Q: How does a nanobody grip a helical surface where oily side chains, which gain from burial, lie among acidic ones, which prefer water? That is the problem posed by this tetratricopeptide repeat protein from Myxococcus.

The target: MKERNHADAYSLLQESLVRLEQAAGAQDPYLVPQLVELARLHVQHDAPEAARHVLQRAIDIVQAQPGHEQQQVDALNEMLSEIPVQQAA

The starting nanobody: QVQLVESGGGLVQPGGSLRLSCAASGFEGGYYLPNWYRQVPGQGLEWVTSINSKGRTRYADSVKGRFTVSRDNPKSTVSLQMNSLKPEDTGVYYCMAVNFNRPAPVHWGQGTQVTVSS

This is the structural model for those sequences.
């Protein structure tokens, strides 16, 4: 599945996310698992800024939920802090 | 150790029913939005349904009215009742969930095959 053919899964998840956004809205909490997985795939494809962008979206959605647990936000922020930063060599 | 294990797949005729289960372990306190996805040959990965910790559900349009997701929190299981199955429902069904207690929080099961064929 995801371990085979990473490029295909990456493209298909991006398309699935667009369709879910159109159907449910950009702030729908059901986006969060897809955004988190997409961030992981962005890192694997050497796209750290894209990974940061989708993780920040996931964080914002979780924080907006009534009764969200701070543990969830903390875990996503920790994941965000671990994304490689490209620096001038 | 975090694990998701799917079961209940099989071969059924069009119009038939199946019930899939996803048994989760190791998700204590960090469990977020269990999901079912399916991989249809030639089409890739499709989101099917989600259920939150309070039992609220969402479904893809292609399965609304035919599939019902439920959870049993004491047993740490999520089930997918699939009715009125069509050949288009054929694929490998995966459960997926986020465990916020882990640095790599997204976890997938191994999948269970569903085949709908005359």
């Amino acid at each position: 599945m995801k371990e085979r053919n990473h490029a295909d899964a990456y493209s298909l998840l991006q398309e699935s996310l667009v369709r879910l956004e159109q159907a449910a809205g950009a702030q729908d909490p059901y986006l969060v698992p897809q955004l988190v997985e997409l961030a992981r795939l962005h890192v694997q494809h050497d796209a750290p800024e894209a990974a940061r962008h989708v993780l920040q979206r996931a964080i914002d959605i979780v924080q907006a939920q009534p009764g969200h647990e701070q543990q969830q936000v903390d875990a996503l922020n920790e994941m965000l802090s671990e994304i490689p930063v490209q620096q001038a060599a | 150790q975090v694990q998701l294990v799917e079961s209940g797949g099989g071969l059924v005729q069009p119009g038939g029913s199946l019930r899939l289960s996803c048994a989760a372990s190791g998700f204590e306190g960090g469990y977020y939005l269990p999901n079912w996805y399916r991989q249809v040959p030639g089409q890739g990965l499709e989101w099917v349904t989600s259920i939150n910790s309070k039992g609220r559900t969402r479904y893809a349009d292609s399965v609304k009215g035919r599939f019902t997701v439920s959870r049993d929190n004491p047993k740490s299981t999520v089930s997918l009742q699939m009715n009125s199955l069509k050949p288009e429902d054929t694929g490998v069904y995966y459960c997926m969930a986020v465990n916020f207690n882990r640095p790599a929080p997204v976890h997938w099961g191994q999948g269970t095959q569903v085949t709908v064929s005359s």

A: It has to cover the former without stranding the latter. All the structures and binding effects here are computed predictions, not laboratory measurements. Numbering runs sequentially along each chain, without an antibody scheme, and every swap is made in the template, the best nanobody so far.

Q: With asparagine 35 to serine in CDR1 and serine 50 to glycine in CDR2, is binding tightened or loosened?

A: Tightened, by the look of the prediction, so both swaps enter the template. Position 35 loses a faint touch on target Pro33, and position 50 nearly lets go of target Tyr30. Meanwhile, framework Tyr37 gains a hydrogen bond to target Gln34, and Leu45 meets target Leu12. Smaller side chains may let the framework settle closer.

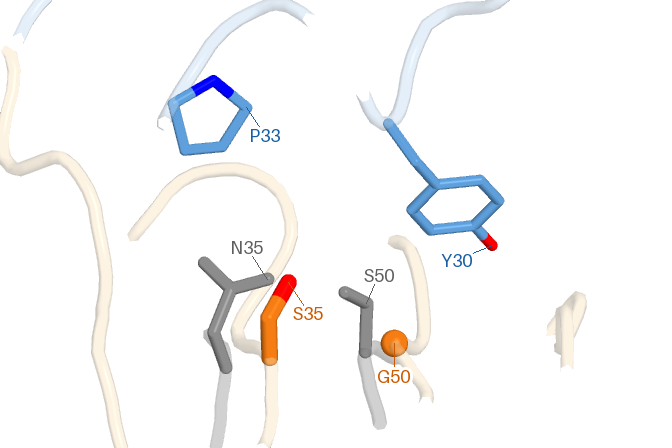
Asparagine 35 to serine and serine 50 to glycine near target Tyr30 and Pro33, with old side chains gray, new ones orange and target residues blue. The close-ups each come from a single predicted structure, whose polar contacts are dashed; the text counts only contacts that most of the models share.

Q: Is threonine 57 to isoleucine, with valine 106 to aspartate, favourable or unfavourable?

A: Strongly unfavourable in the prediction, which finds no reliable pose. Thr57 in CDR2 only grazes target Tyr30, but Val106 in CDR3 rests against target Val36 and Glu37. Aspartate there plausibly repels the glutamate, though the swaps aren't separated.

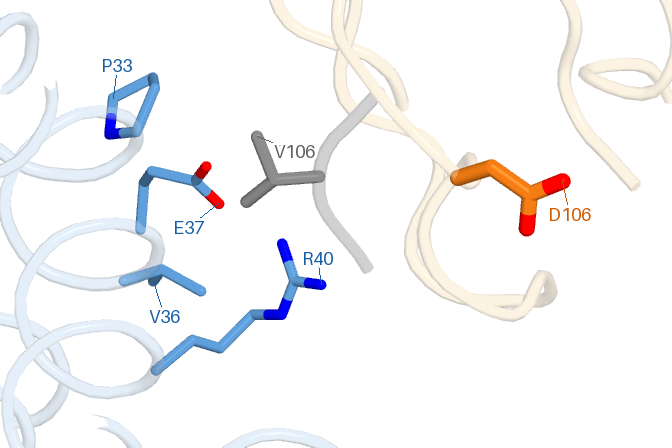
Valine 106 to aspartate, laid onto the earlier pose beside target Val36 and Glu37.

Q: Would a design with leucine 33 to arginine and glycine 50 back to serine beat the template?

A: Probably not; it is predicted to fall far short, with no convincing placement. Leu33 in CDR1 covers target Pro29, Tyr30 and Pro33. Since the starting design accommodates Ser50, burying arginine's charge on that nonpolar patch is the likelier problem.

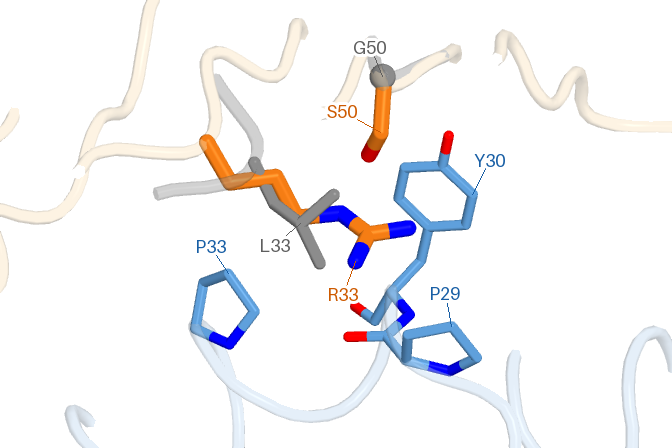
Leucine 33 to arginine and glycine 50 to serine, laid onto the earlier pose by target Pro29, Tyr30 and Pro33.

Q: Does asparagine 101 to threonine tighten or loosen binding?

A: It loosens predicted binding sharply, leaving the pose uncertain. Asn101 in CDR3 merely brushes target Gln71, so the contacts don't explain so large a loss.

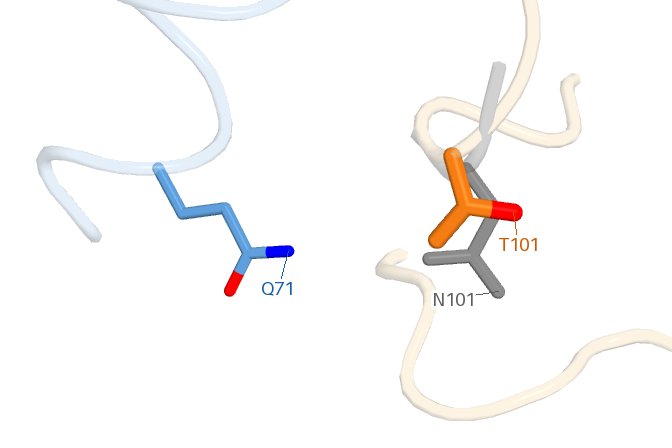
Asparagine 101 to threonine, laid onto the earlier pose near target Gln71.

Q: Is arginine 102 to isoleucine favourable or unfavourable?

A: Very unfavourable, as modelled, with no dependable pose. Arg102 in CDR3 forms salt bridges with target Glu78 and Glu82. Isoleucine cannot pair with either acid, which probably accounts for much of the loss.

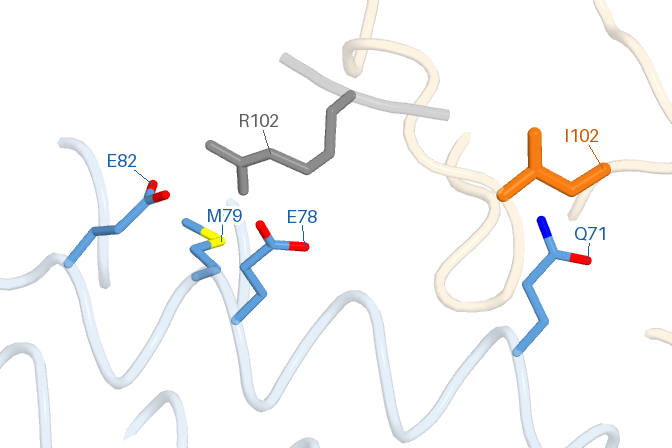
Arginine 102 to isoleucine, laid onto the earlier pose near target Glu78 and Glu82.

Q: Would serine 53 to methionine plus arginine 56 to asparagine, both in CDR2, beat the template?

A: Most likely, says the prediction, and both carry forward. Ser53 has no steady partner, whereas Met53 reaches target Gln72. Position 56 keeps its backbone hydrogen bond to target Tyr30. The pose shifts, bringing binder Tyr31 onto target Gln71 and Val98 onto target Val36, while Leu33 leaves target Pro29 and Tyr30. Methionine's reach may help, but neither swap earns sole credit.

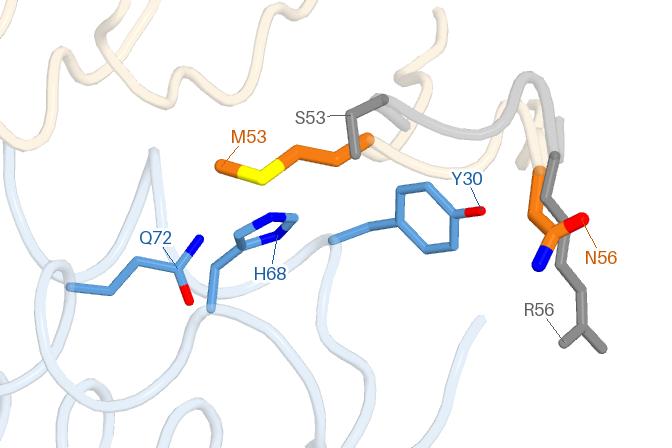
Serine 53 to methionine and arginine 56 to asparagine, with target Tyr30, His68 and Gln72.

Q: With arginine 58 to isoleucine and alanine 104 to lysine, is binding tighter or looser?

A: Far looser, by prediction, and no clear pose emerges. Arg58 in CDR2 pairs with target Asp28 and lies against target Tyr30, while Ala104 in CDR3 sits on target Ala75. The lost salt bridge, crowding by lysine, or both could be responsible.

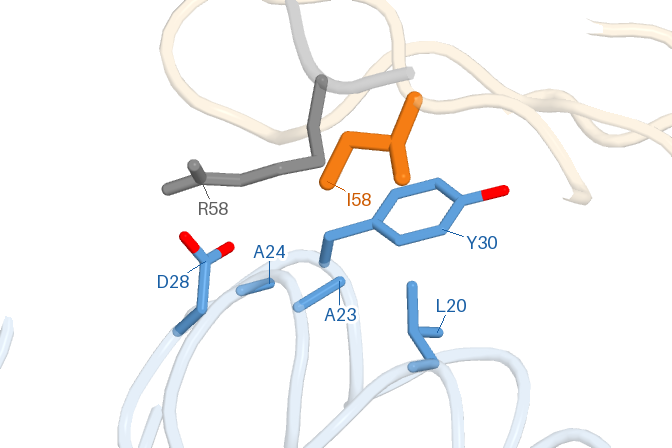
Arginine 58 to isoleucine, with target Asp28 and Tyr30.

Q: Is asparagine 56 to tyrosine, with phenylalanine 100 to valine, favourable or unfavourable?

A: Heavily unfavourable, with no trustworthy predicted pose. Asn56 makes a backbone hydrogen bond to target Tyr30, and Phe100 in CDR3 spans target Gln72, Ala75 and Leu76. Valine is probably too short to replace that ring, though the bulky tyrosine may also interfere.

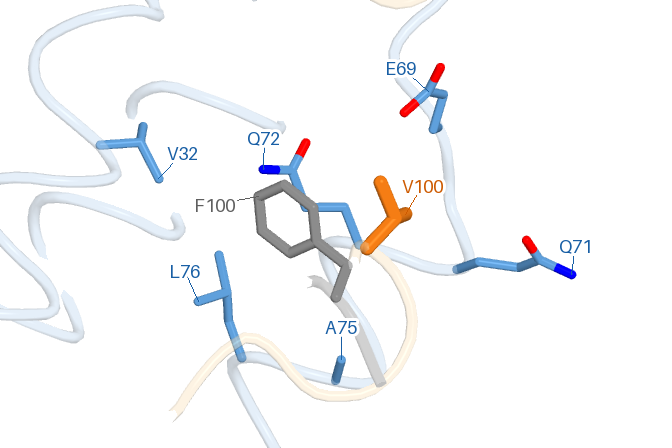
Phenylalanine 100 to valine, with target Gln72, Ala75 and Leu76.

Q: If arginine 102 to tyrosine were built, would it beat the template?

A: Probably not; it is expected to fall far short, and its placement is unresolved. Arg102 now lies along target Asp74 and Ala75 and bridges to target Glu78. Tyrosine offers bulk and a hydroxyl, but apparently these cannot replace a flexible, positive side chain.

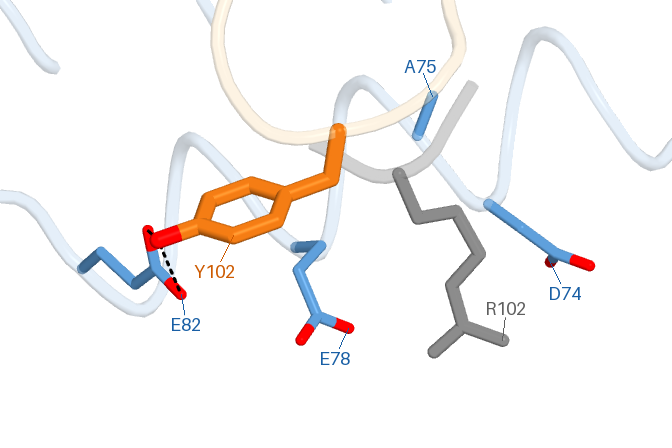
Arginine 102 to tyrosine, with target Asp74, Ala75 and Glu78.

Q: Does proline 105 to threonine in CDR3 tighten or loosen binding?

A: It tightens modelled binding and joins the template. Neither residue holds a steady target contact here, but neighbouring Ala104 gains a backbone-to-backbone hydrogen bond with target Ala75 and contact with target Met79. Arg102 loses its packing against target Glu78 yet keeps the salt bridge. Removing proline's rigid ring may let the loop fit the helix better.

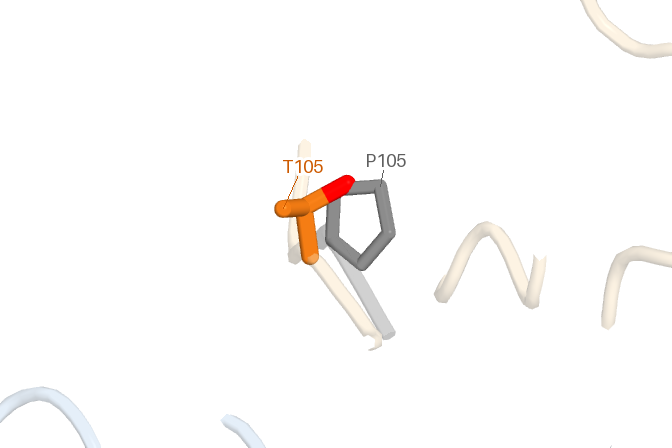
Proline 105 to threonine, with no target residue close enough to draw.

Q: Is lysine 54 to tryptophan in CDR2 favourable or unfavourable?

A: Unfavourable, as computed. Lys54 skims Pro66 in a target loop, while tryptophan leans on target Gln65. That added contact doesn't explain the decline; perhaps this edge position prefers a water-loving side chain.

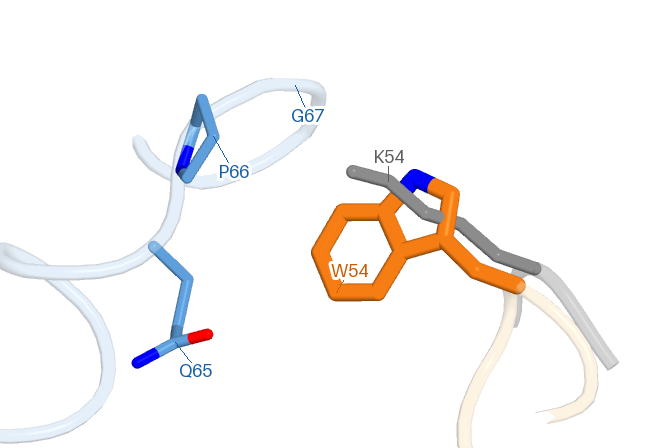
Lysine 54 to tryptophan, with target Gln65, Pro66 and Gly67.

Q: Would glycine 50 to phenylalanine plus arginine 102 to leucine outdo the template?

A: Probably not; predicted binding falls short. Leu102 still touches target Asp74 and Ala75 but forfeits the salt bridge to target Glu78. Phe50 adds packing on target Tyr30 and Pro33, while binder Asn56 loses its hydrogen bond. Either swap could hurt, though all three replacements of Arg102 suggest that its charge helps.

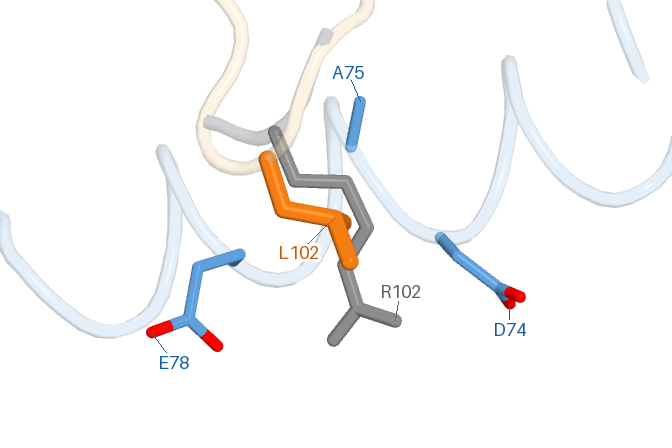
Arginine 102 to leucine, with target Asp74, Ala75 and Glu78.

Q: With leucine 33 to isoleucine, is binding tightened or loosened?

A: Seemingly neither, in the prediction, so leucine stays. It touches target Val32 and Pro33, and isoleucine keeps only the proline. Similar size and oiliness may make the difference negligible.

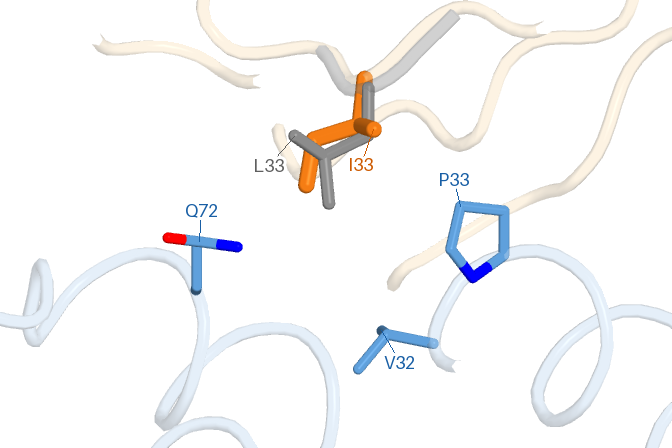
Leucine 33 to isoleucine, with target Val32 and Pro33.

Q: Is serine 35 to aspartate, with threonine 57 to leucine, favourable or unfavourable?

A: Unfavourable, as modelled. Like serine, Asp35 only grazes the target, and position 57 loses a backbone hydrogen bond to target Tyr30. Binder Tyr31, Leu33 and Met53 also lose contacts. A charge beside target Pro33 may be costly, but the blame can't be divided.

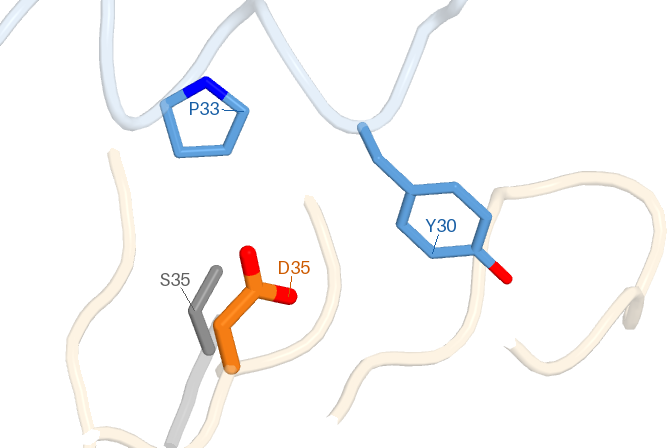
Serine 35 to aspartate, with target Tyr30 and Pro33.

Q: Would alanine 104 to tyrosine beat the template?

A: Probably not; they are predicted to be about even, and alanine stays. Tyrosine keeps target Ala75 and Met79 and adds target Glu78, but gives up target Leu76 and the backbone hydrogen bond. Elsewhere, binder Leu45 and Lys54 gain hydrogen bonds while Arg102 and Pro103 lose packing. The changes seem to cancel.

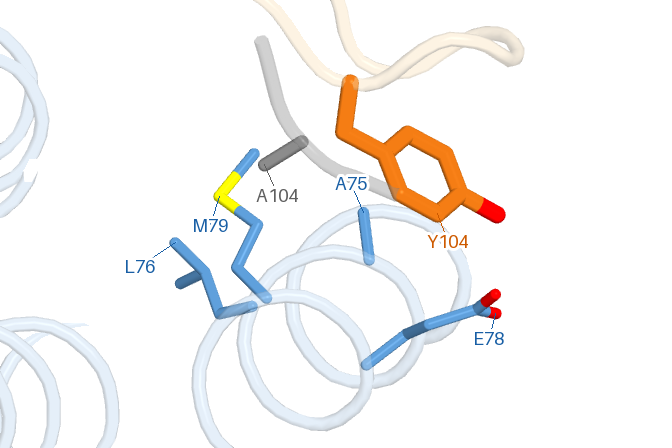
Alanine 104 to tyrosine, with target Ala75, Leu76, Glu78 and Met79.

Q: Does leucine 33 to tryptophan tighten or loosen binding?

A: It tightens predicted binding and becomes the template. Where leucine reaches target Val32 and Pro33, tryptophan also covers target Pro29 and Tyr30, and framework Trp47 gains contact with that tyrosine. A broad aromatic face probably suits these proline and tyrosine rings, offering area that isoleucine lacks without arginine's charge.

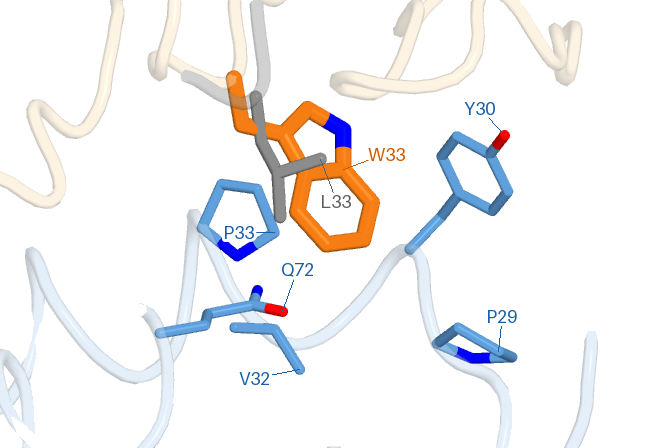
Leucine 33 to tryptophan, with target Pro29, Tyr30, Val32 and Pro33.

Q: Which design is best overall?

A: The one carrying Trp33, Ser35, Gly50, Met53, Asn56 and Thr105. It is predicted to bind far better than the start, with a confidently modelled interface.

Its sequence: QVQLVESGGGLVQPGGSLRLSCAASGFEGGYYWPSWYRQVPGQGLEWVTGINMKGNTRYADSVKGRFTVSRDNPKSTVSLQMNSLKPEDTGVYYCMAVNFNRPATVHWGQGTQVTVSS

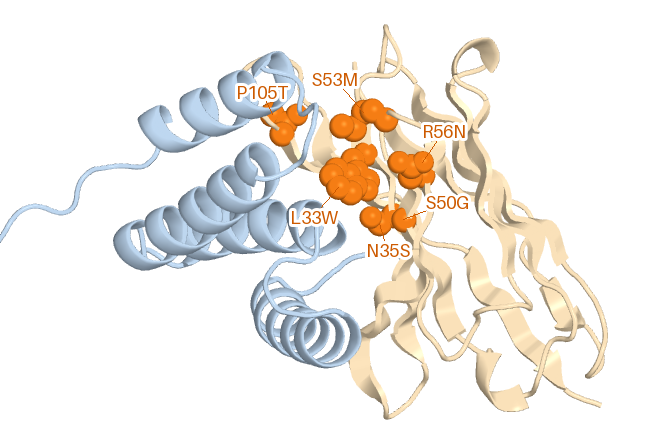
The final complex, with the target pale blue, the nanobody pale orange and side chains that differ from the start as orange spheres.

Q: What does this target want from a binder?

A: The predictions favour nonpolar cover flanked by positive charges. On the binder, that means a broad aromatic at 33 over target Pro29, Tyr30, Val32 and Pro33, with Phe100 on target Ala75 and Leu76 and Val106 on target Val36. Arg58 and Arg102 supply the charges, pairing with target Asp28 and Glu78 respectively.

They also favour keeping Asn101 and having threonine rather than proline at 105. Small residues at 35 and 50 are supported only as a pair, as are Met53 and Asn56. They discourage tryptophan at 54, uncharged replacements for Arg102 and, less certainly because those swaps come with others, new charges at binder positions 33, 35, 104 and 106.